# Nanobody mutations against a CGGC domain-containing protein

The target was the CGGC domain-containing protein from a Thorarchaeota archaeon.

Target sequence: MVCAVEAVPYEKIKVQFKKGERISIVTCNTCTRSQEAGGAKLMEEIAGLLVNDVGVDVVEEIVLTTGCNADYYDHANPTAEVDKILCLGCWAGWTVIKNKFPNIPVVAGVRTLGVPAQSDMLKVVAPEGVEL

Starting nanobody (numbered sequentially, not by an antibody scheme): QVQLQESGGGLVQAGGSLRLSCAASGITSTYRTWAWYRQTPGKQRERIAIITNDGTIVYVDSVKGRFTISRDDAKNTMYLQMNSLIPEDTAVYYCNLLIRTEYYDKWFWGRGTQVTVSS

The two are predicted to dock like this:
Amino acid sequence: MVCAVEAVPYEKIKVQFKKGERISIVTCNTCTRSQEAGGAKLMEEIAGLLVNDVGVDVVEEIVLTTGCNADYYDHANPTAEVDKILCLGCWAGWTVIKNKFPNIPVVAGVRTLGVPAQSDMLKVVAPEGVEL
Amino acid sequence: QVQLQESGGGLVQAGGSLRLSCAASGITSTYRTWAWYRQTPGKQRERIAIITNDGTIVYVDSVKGRFTISRDDAKNTMYLQMNSLIPEDTAVYYCNLLIRTEYYDKWFWGRGTQVTVSS
């Protein structure tokens, strides 16, 4: 099952970061990659822009095979030694990250529009703490 | 936890040489794709050399023939031999390591080392 997603505009992502922050970026190689809202290429582009425009320190970048499965994130052994995490995965992936690091701010870089079901769209609710 | 440490940067006269090293600690995977990036103020980071897990090496045109990337898998260390340096090579040089598994791809970054080429 593949969520329908769209990328949050870079300008809305950029304003959530500050110079000198140590950050990690996490994306999903399934839903968001296939809809050009995530994946390694977009993650590298956004990381470069944040370093150049804001002056963040990107300490790790992770592409999860499946971001909504907590086991995949756990296998990646993500660091807690960051000020903030950018999620370029769907809101289920965002929730996986937030559950692992409840005290670290997690920026949602992707909006989840819903789950397509034949000719319909199953509605989703944004997780508590996602800034729209 | 993987940590990367660059060394070997500094000030050098044009035409000179430097050898950068990047030592990794905490690696538990056999997959390793290594890259050097550099960044000048006001520009995006540029990947200048990569050595993939299978040993394939690629350079950007601006450094071909002058820079040589290599690795020592036993020491978990990557190198960049920089010859015939020119002032345009002045930048912060970053080590980058990709670990790939069936569950994830993960890139690690060093904190960077300054290289300054004076005329």
């Amino acid at each position: 099952m593949v969520c329908a997603v769209e990328a949050v505009p870079y300008e809305k992502i950029k304003v959530q970061f500050k110079k000198g922050e140590r950050i990690s970026i996490v994306t999903c190689n399934t839903c968001t990659r296939s809809q050009e809202a995530g994946g390694a290429k977009l993650m590298e582009e956004i990381a470069g822009l944040l370093v150049n425009d804001v002056g963040v320190d990107v300490v790790e970048e992770i592409v999860l095979t499946t971001g909504c499965n907590a086991d995949y994130y756990d296998h990646a052994n993500p660091t807690a030694e960051v000020d903030k995490i950018l999620c370029l995965g769907c809101w289920a992936g965002w929730t996986v990250i937030k559950n692992k690091f409840p005290n670290i701010p997690v920026v949602a870089g992707v909006r989840t529009l819903g789950v397509p079901a034949q000719s319909d769209m199953l509605k989703v609710v944004a997780p508590e703490g996602v800034e729209l | 936890q993987v940590q990367l440490q660059e060394s070997g940067g500094g000030l050098v006269q044009a035409g000179g040489s430097l050898r950068l090293s990047c030592a990794a600690s905490g690696i538990t995977s056999t997959y390793r794709t290594w890259a050097w990036y550099r960044q000048t103020p006001g520009k995006q980071r540029e990947r200048i050399a990569i050595i993939t897990n299978d040993g394939t090496i690629v350079y950007v045109d601006s450094v071909k023939g002058r820079f040589t990337i290599s690795r020592d898998d036993a020491k978990n260390t990557m190198y960049l031999q920089m010859n015939s340096l020119i002032p345009e090579d002045t930048a912060v040089y970053y080590c980058n390591l990709l670990i790939r598994t069936e569950y994830y791809d993960k890139w690690f970054w060093g904190r960077g080392t300054q290289v300054t080429v004076s005329s």

All structures and binding outcomes below were computed, and none was measured.

## The aromatic residues and backbone of CDR3

Design 1 changed binder Tyr104 to His and Trp107 to Phe. Tyr104 had rested against target Leu64, His75 and Ala76, while Trp107 had covered target Met43, Glu61 and Val63. Predicted affinity went down, so the starting nanobody remained the parent sequence. His104 kept the tyrosine's contacts and added a hydrogen bond to the His75 backbone, but Phe107 no longer reached Met43 or Val63. That lost packing was the likelier cause, though this pair alone could not prove it.

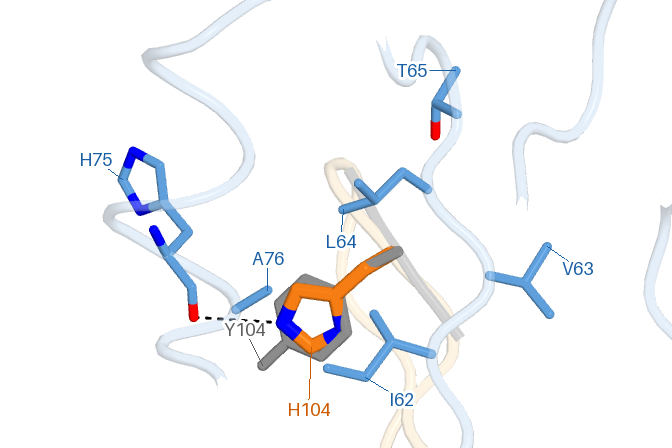
Tyr104 to His near target Leu64, His75 and Ala76, with the old side chain gray, the new one orange and target residues blue. These views use one predicted model apiece and draw its polar contacts as dashes; some don't hold up in repeat predictions, and the text doesn't count them.

Design 2 combined Tyr103 to Asn with Asp105 to Ile. Binder Tyr103 had lain against target Tyr72 and His75, and the backbones at 103 and 105 had hydrogen-bonded to Thr65 and Val63, like neighboring β-strands. The predicted grip loosened sharply. No reliable pose emerged, so there were no contacts to explain the loss.

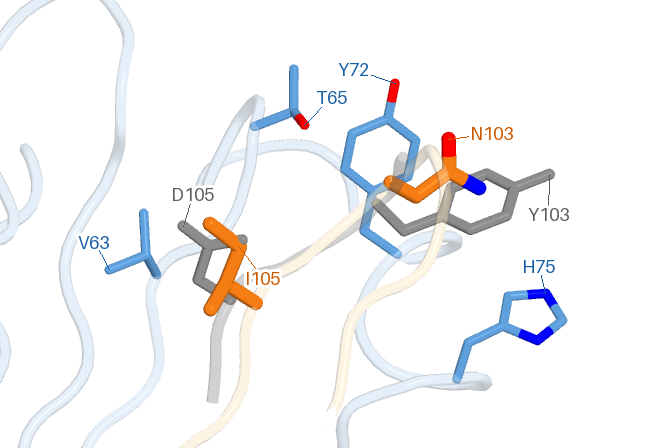
Tyr103 to Asn and Asp105 to Ile, with target Val63, Thr65, Tyr72 and His75.

Design 3 paired Tyr103 to Asn with Asp105 to Asn, at the same positions facing target Thr65 and Val63. Predicted binding was lower than for the parent sequence. The backbone bonds survived, but Asn103 lost the packing against Tyr72 and His75, suggesting that the ring mattered. Since designs 2 and 3 differed only at 105, Asn was evidently better tolerated there than Ile in this background.

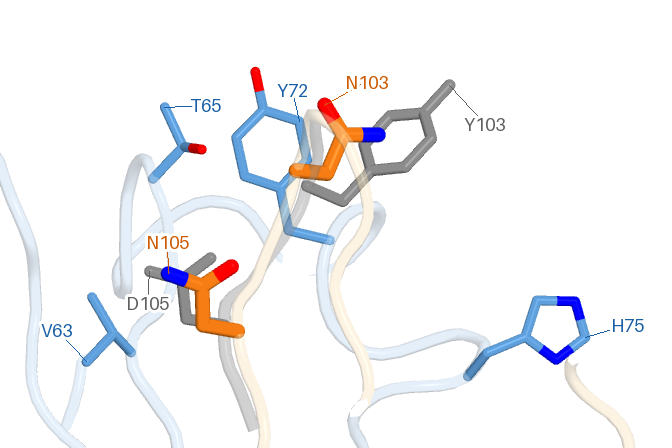
Tyr103 to Asn and Asp105 to Asn, with target Val63, Thr65, Tyr72 and His75.

Design 4 mutated Trp107 to Arg, replacing the binder's ring over target Met43, Glu61 and Val63. The model had the target held more weakly. Arg107 kept the backbone pairing and packing with Glu61, but formed no salt bridge and lost Met43 and Val63, just as Phe had. This patch seemed to need a broad, nonpolar face.

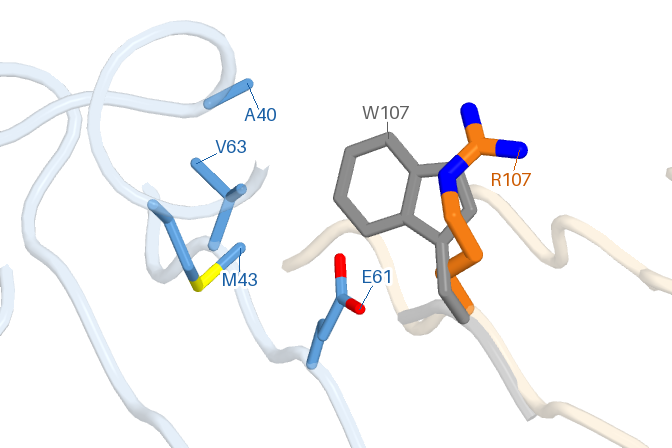
Trp107 to Arg, with target Met43, Glu61 and Val63.

## The middle of CDR3, facing target Ile62 and Leu64

Design 5 changed Lys106 to Ile. The binder's lysine had lain along target Glu60 and Ile62, with a salt bridge to Glu60 and hydrogen bonds to the backbone of Ala76 and Asn77. The mutation was predicted to be favorable, and this became the parent sequence. Ile106 gave up those polar bonds and packed against Ile62 and Ala76, while the binder's framework Trp109 gained backbone pairing and packing with target Val59. A compact hydrophobic group probably suited this spot better than a charge, which is costly to strip of water.

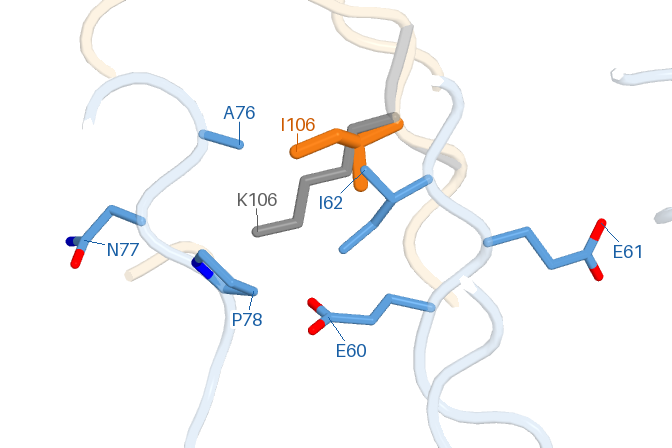
Lys106 to Ile, with target Glu60, Ile62, Ala76 and Asn77.

Design 6 altered binder Asp105 to His, where the only contact had been backbone pairing with target Val63. The computed grip became much looser. His105 kept that pairing, so the contacts did not explain the drop.

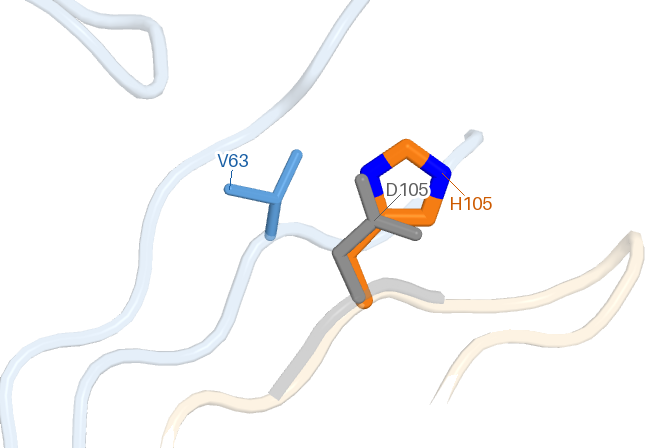
Asp105 to His, beside target Val63.

Design 7 took binder Ile106 to Phe, at the spot against target Ile62 and Ala76. Predicted affinity fell. Phe106 kept both neighbors and also reached Glu60 and Asn77, so touching more residues did not help. The ring may have fitted less comfortably than the smaller, branched isoleucine.

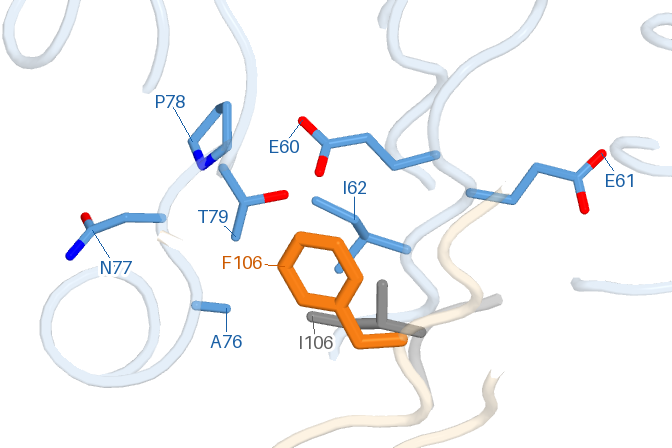
Ile106 to Phe, with target Glu60, Ile62, Ala76 and Asn77.

Design 8 changed Tyr104 to Pro, removing the binder's ring from target Leu64, His75 and Ala76. The variant's predicted grip slackened greatly, and the model found no dependable pose. Proline restricts the backbone and lacks an amide hydrogen, so it plausibly distorted the strand between the paired residues 103 and 105.

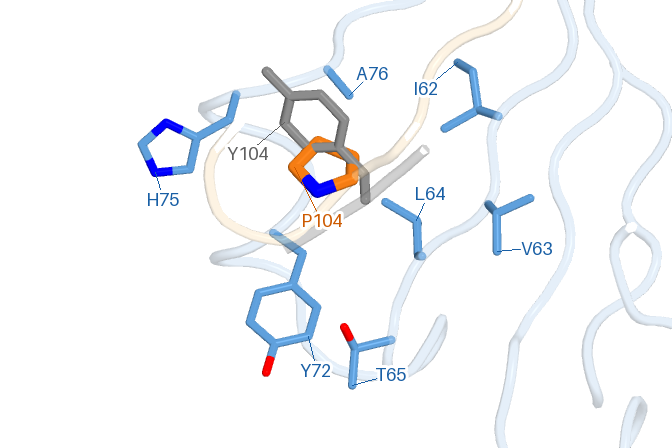
Tyr104 to Pro, with target Leu64, His75 and Ala76.

Design 9 mutated Ile106 to Arg, putting a positive charge back where the binder packed on target Ile62 and Ala76. Computed binding was far lower. Arg106 touched Ile62 and restored the lysine's salt bridge to Glu60 and its bonds to the Ala76 and Asn77 backbone, but lost the packing on Ala76. Again, polar bonds from this position seemed a poor trade for compact nonpolar contact.

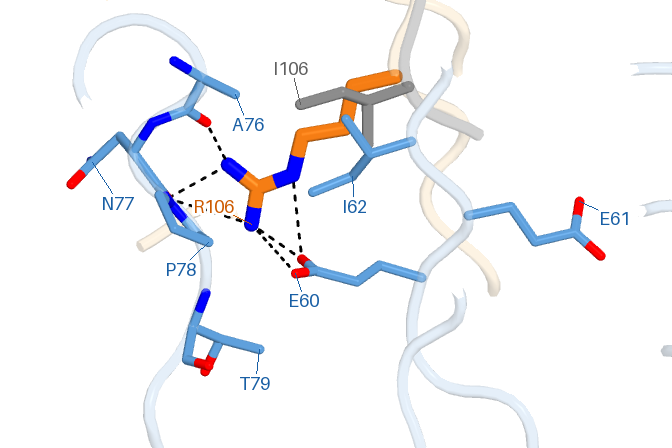
Ile106 to Arg, with target Glu60, Ile62, Ala76 and Asn77.

Design 10 combined Glu102 to Arg with Tyr104 to Ile. Binder Glu102 had made a hydrogen bond to target Thr65 involving the backbone, and Tyr104 had contacted Leu64, His75 and Ala76. With these mutations, the target was expected to be held less tightly. Arg102 only grazed Thr65, whereas Ile104 kept the tyrosine's neighbors and added Tyr72. The missing bond was a plausible cause, but the two effects could not be separated.

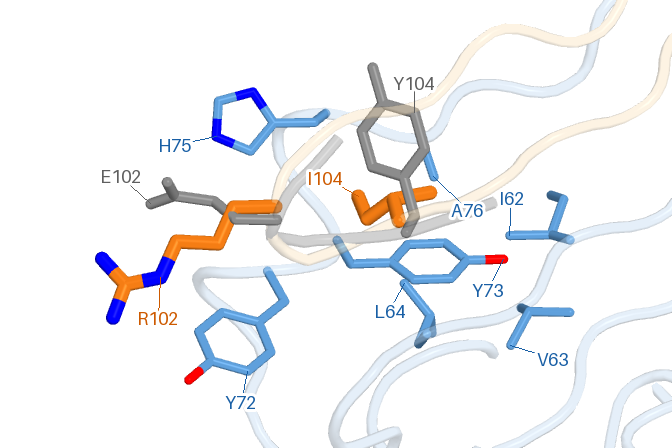
Glu102 to Arg and Tyr104 to Ile, with target Leu64, Tyr72, His75 and Ala76.

Design 11 tested Tyr104 to His alone, at the binder position against target Leu64, His75 and Ala76. It had essentially no predicted effect, and the parent sequence stayed. His104 preserved the packing and again bonded to the His75 backbone, apparently for no net gain. This pointed further toward Phe107 as the problem in design 1, although the parent sequence had since changed.

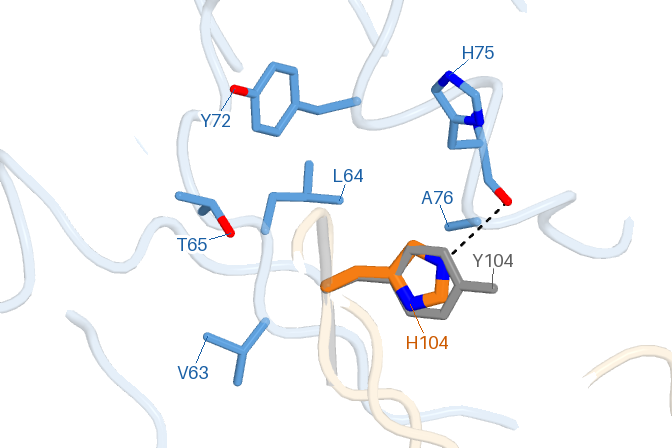
Tyr104 to His, with target Leu64, His75 and Ala76.

## The base of CDR3 and target Glu60

Design 12 changed Trp107 to Asn and Phe108 to Leu. Binder Trp107 had spanned target Met43, Glu61 and Val63, and Phe108 had leaned on Glu60. The modelled grip weakened. Leu108 still touched Glu60, but Asn107 retained only the backbone pairing with Glu61. Losing the tryptophan's packing was the likely cause, in line with the Phe and Arg variants.

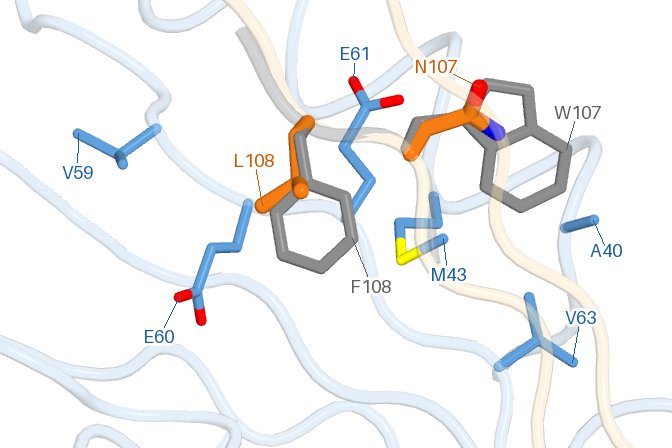
Trp107 to Asn and Phe108 to Leu, with target Met43, Glu60, Glu61 and Val63.

Design 13 combined Tyr104 to Ala with Phe108 to Arg, replacing the binder's rings against target Leu64, His75 and Ala76 and against Glu60, respectively. Predicted affinity went up, and both mutations entered the parent sequence. Ala104 touched only Leu64, while Arg108 packed on Glu60 and Thr79 and formed a salt bridge with Glu60. That acid had lacked such a partner since Lys106 was replaced, so the arginine may have helped, but credit here belonged to the pair.

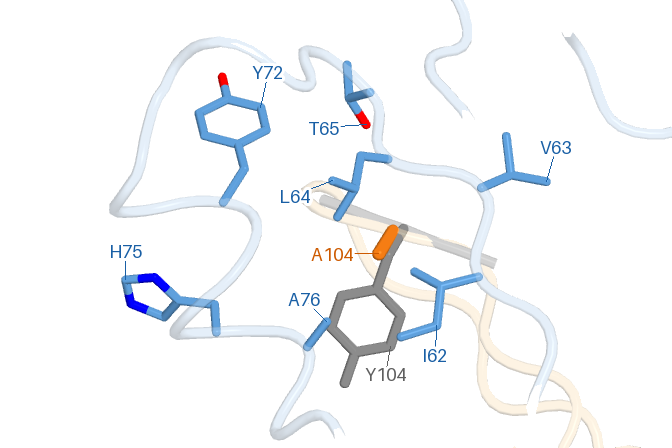
Tyr104 to Ala, with target Leu64, His75 and Ala76.

Design 14 mutated Ile99 to Thr, at a CDR3 position with no persistent target contact. The predicted grip tightened, making this the parent sequence. Thr99 made no steady contact either, although binder Arg108 gained a hydrogen bond to the backbone of target Ala76. An indirect effect on loop shape was possible, but the contacts did not establish it.

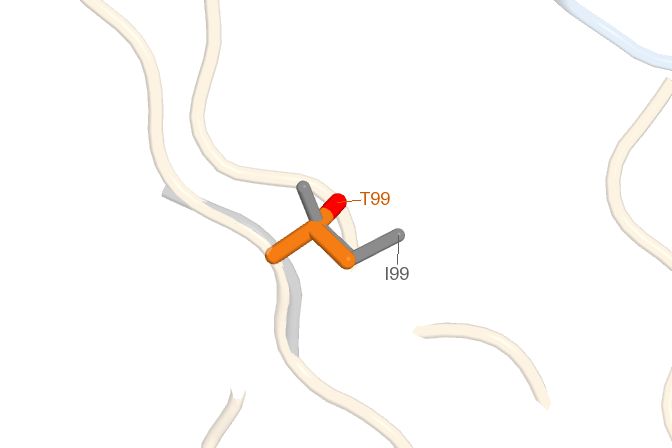
Ile99 to Thr, with no target residue close enough to be drawn.

Design 15 reverted Arg108 to Phe. The binder's arginine had been salt-bridged to target Glu60 and hydrogen-bonded to the backbone of Ala76 and Asn77. Predicted binding was much lower. Phe108 merely brushed Val59 and Glu60. This single mutation isolated the arginine's value and suggested that the polar partners once engaged by Lys106 were better reached from 108.

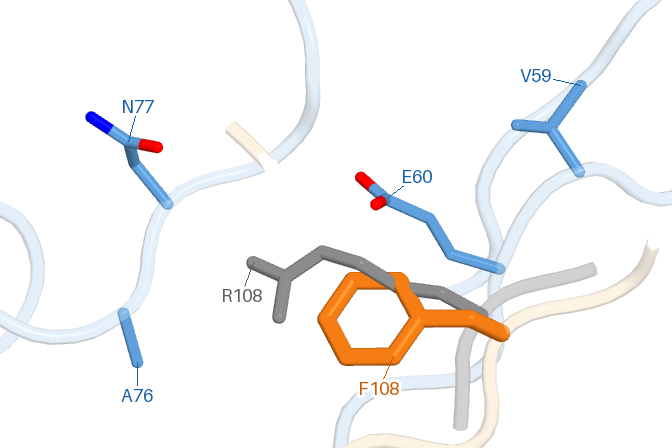
Arg108 to Phe, with target Val59, Glu60, Ala76 and Asn77.

## The CDR3 side chains facing target residues 72–77

Design 16 changed binder Tyr103 to Val, where the ring had met target Tyr72 and His75 and the backbone had paired with Thr65. The model had the target held far more weakly. Val103 kept the backbone bonds and Tyr72 but lost His75. Binder Glu102, Ala104 and Trp107 also lost their contacts with target Thr65, Leu64 and Met43, respectively. The tyrosine probably helped seat the whole strand.

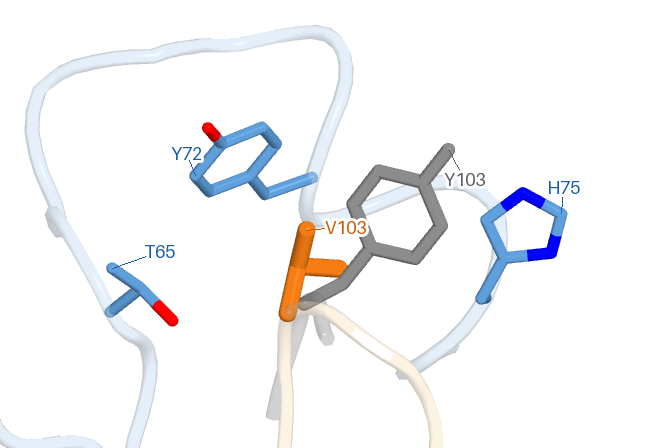
Tyr103 to Val, with target Thr65, Tyr72 and His75.

Design 17 paired Ala104 to Gln with Ile106 to Thr. Binder Ala104 had touched target Leu64, and Ile106 had touched Ile62 and Ala76. The combination was predicted to be strongly unfavorable. Gln104 hydrogen-bonded to the Asp74 backbone and Thr106 to Asn77, but the packing on Ala76 disappeared. Binder Glu102, Tyr103 and Trp107 also lost target Thr65, His75 and Met43, respectively. The polar pair may have pulled the loop out of position, though neither mutation was tested alone.

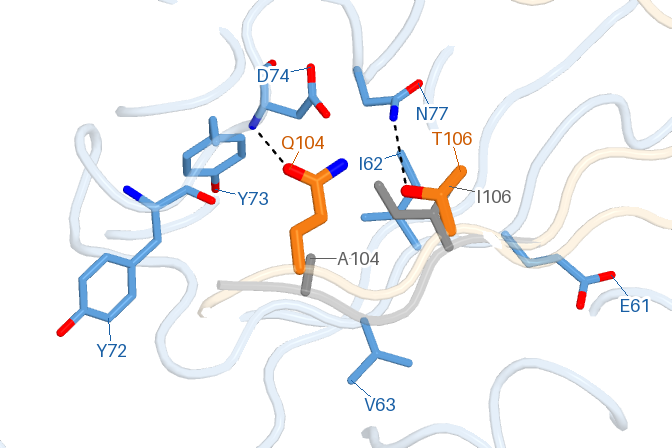
Ala104 to Gln and Ile106 to Thr, with target Ile62, Asp74 and Asn77.

Design 18 altered binder Ile106 to Asp, at the site against target Ile62 and Ala76. The computed grip loosened severely. Asp106 lost both contacts and sat against the like-charged Glu60. Binder Trp107 came off Met43, and Arg108 lost its bond to Ala76. Charge repulsion probably compounded the loss of hydrophobic packing.

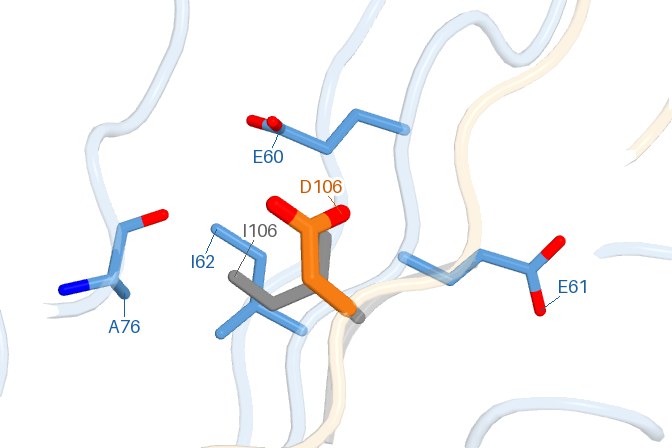
Ile106 to Asp, with target Glu60, Ile62 and Ala76.

## The overall complex and the target's preferences

The best was design 14, carrying Ile99 to Thr, Tyr104 to Ala, Lys106 to Ile and Phe108 to Arg. It was predicted to bind far better than the starting nanobody, with a confidently modelled interface.

Final sequence: QVQLQESGGGLVQAGGSLRLSCAASGITSTYRTWAWYRQTPGKQRERIAIITNDGTIVYVDSVKGRFTISRDDAKNTMYLQMNSLIPEDTAVYYCNLLTRTEYADIWRWGRGTQVTVSS

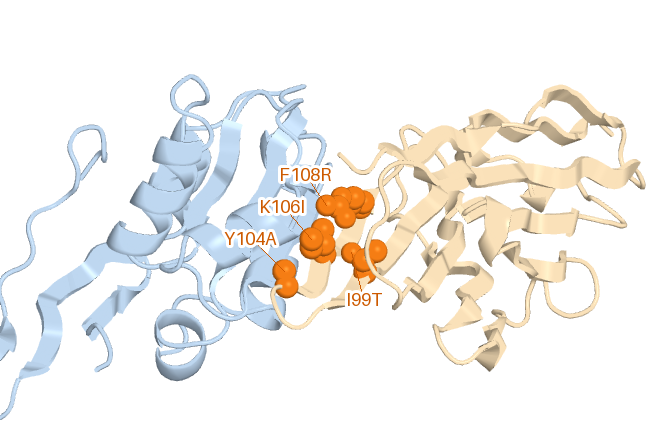
The whole final complex, with the target pale blue, the binder pale orange and the side chains that differ from the start as orange spheres.

The predictions favored a binder strand paired along the target's edge, with the backbones of 103, 105, 107 and 109 meeting target Thr65, Val63, Glu61 and Val59. On that strand, they favored large aromatics in two places: Tyr103 against target Tyr72 and His75, and Trp107 over Met43 and Val63. They also favored compact, hydrophobic Ile106 against target Ile62 and Ala76, with positively charged Arg108 reaching Glu60 and the backbone of Ala76 and Asn77.

Binder position 104 was more forgiving, accepting His and, alongside Arg108, Ala. Thr99 helped without a steady contact, and Asp105 and Glu102 were best left alone on the limited evidence available. The predictions argued against proline at 104, His or Ile at 105, replacing either key aromatic, and a ring or either charge at 106. Extra hydrogen bonds generally did not compensate when the main packing contacts were lost.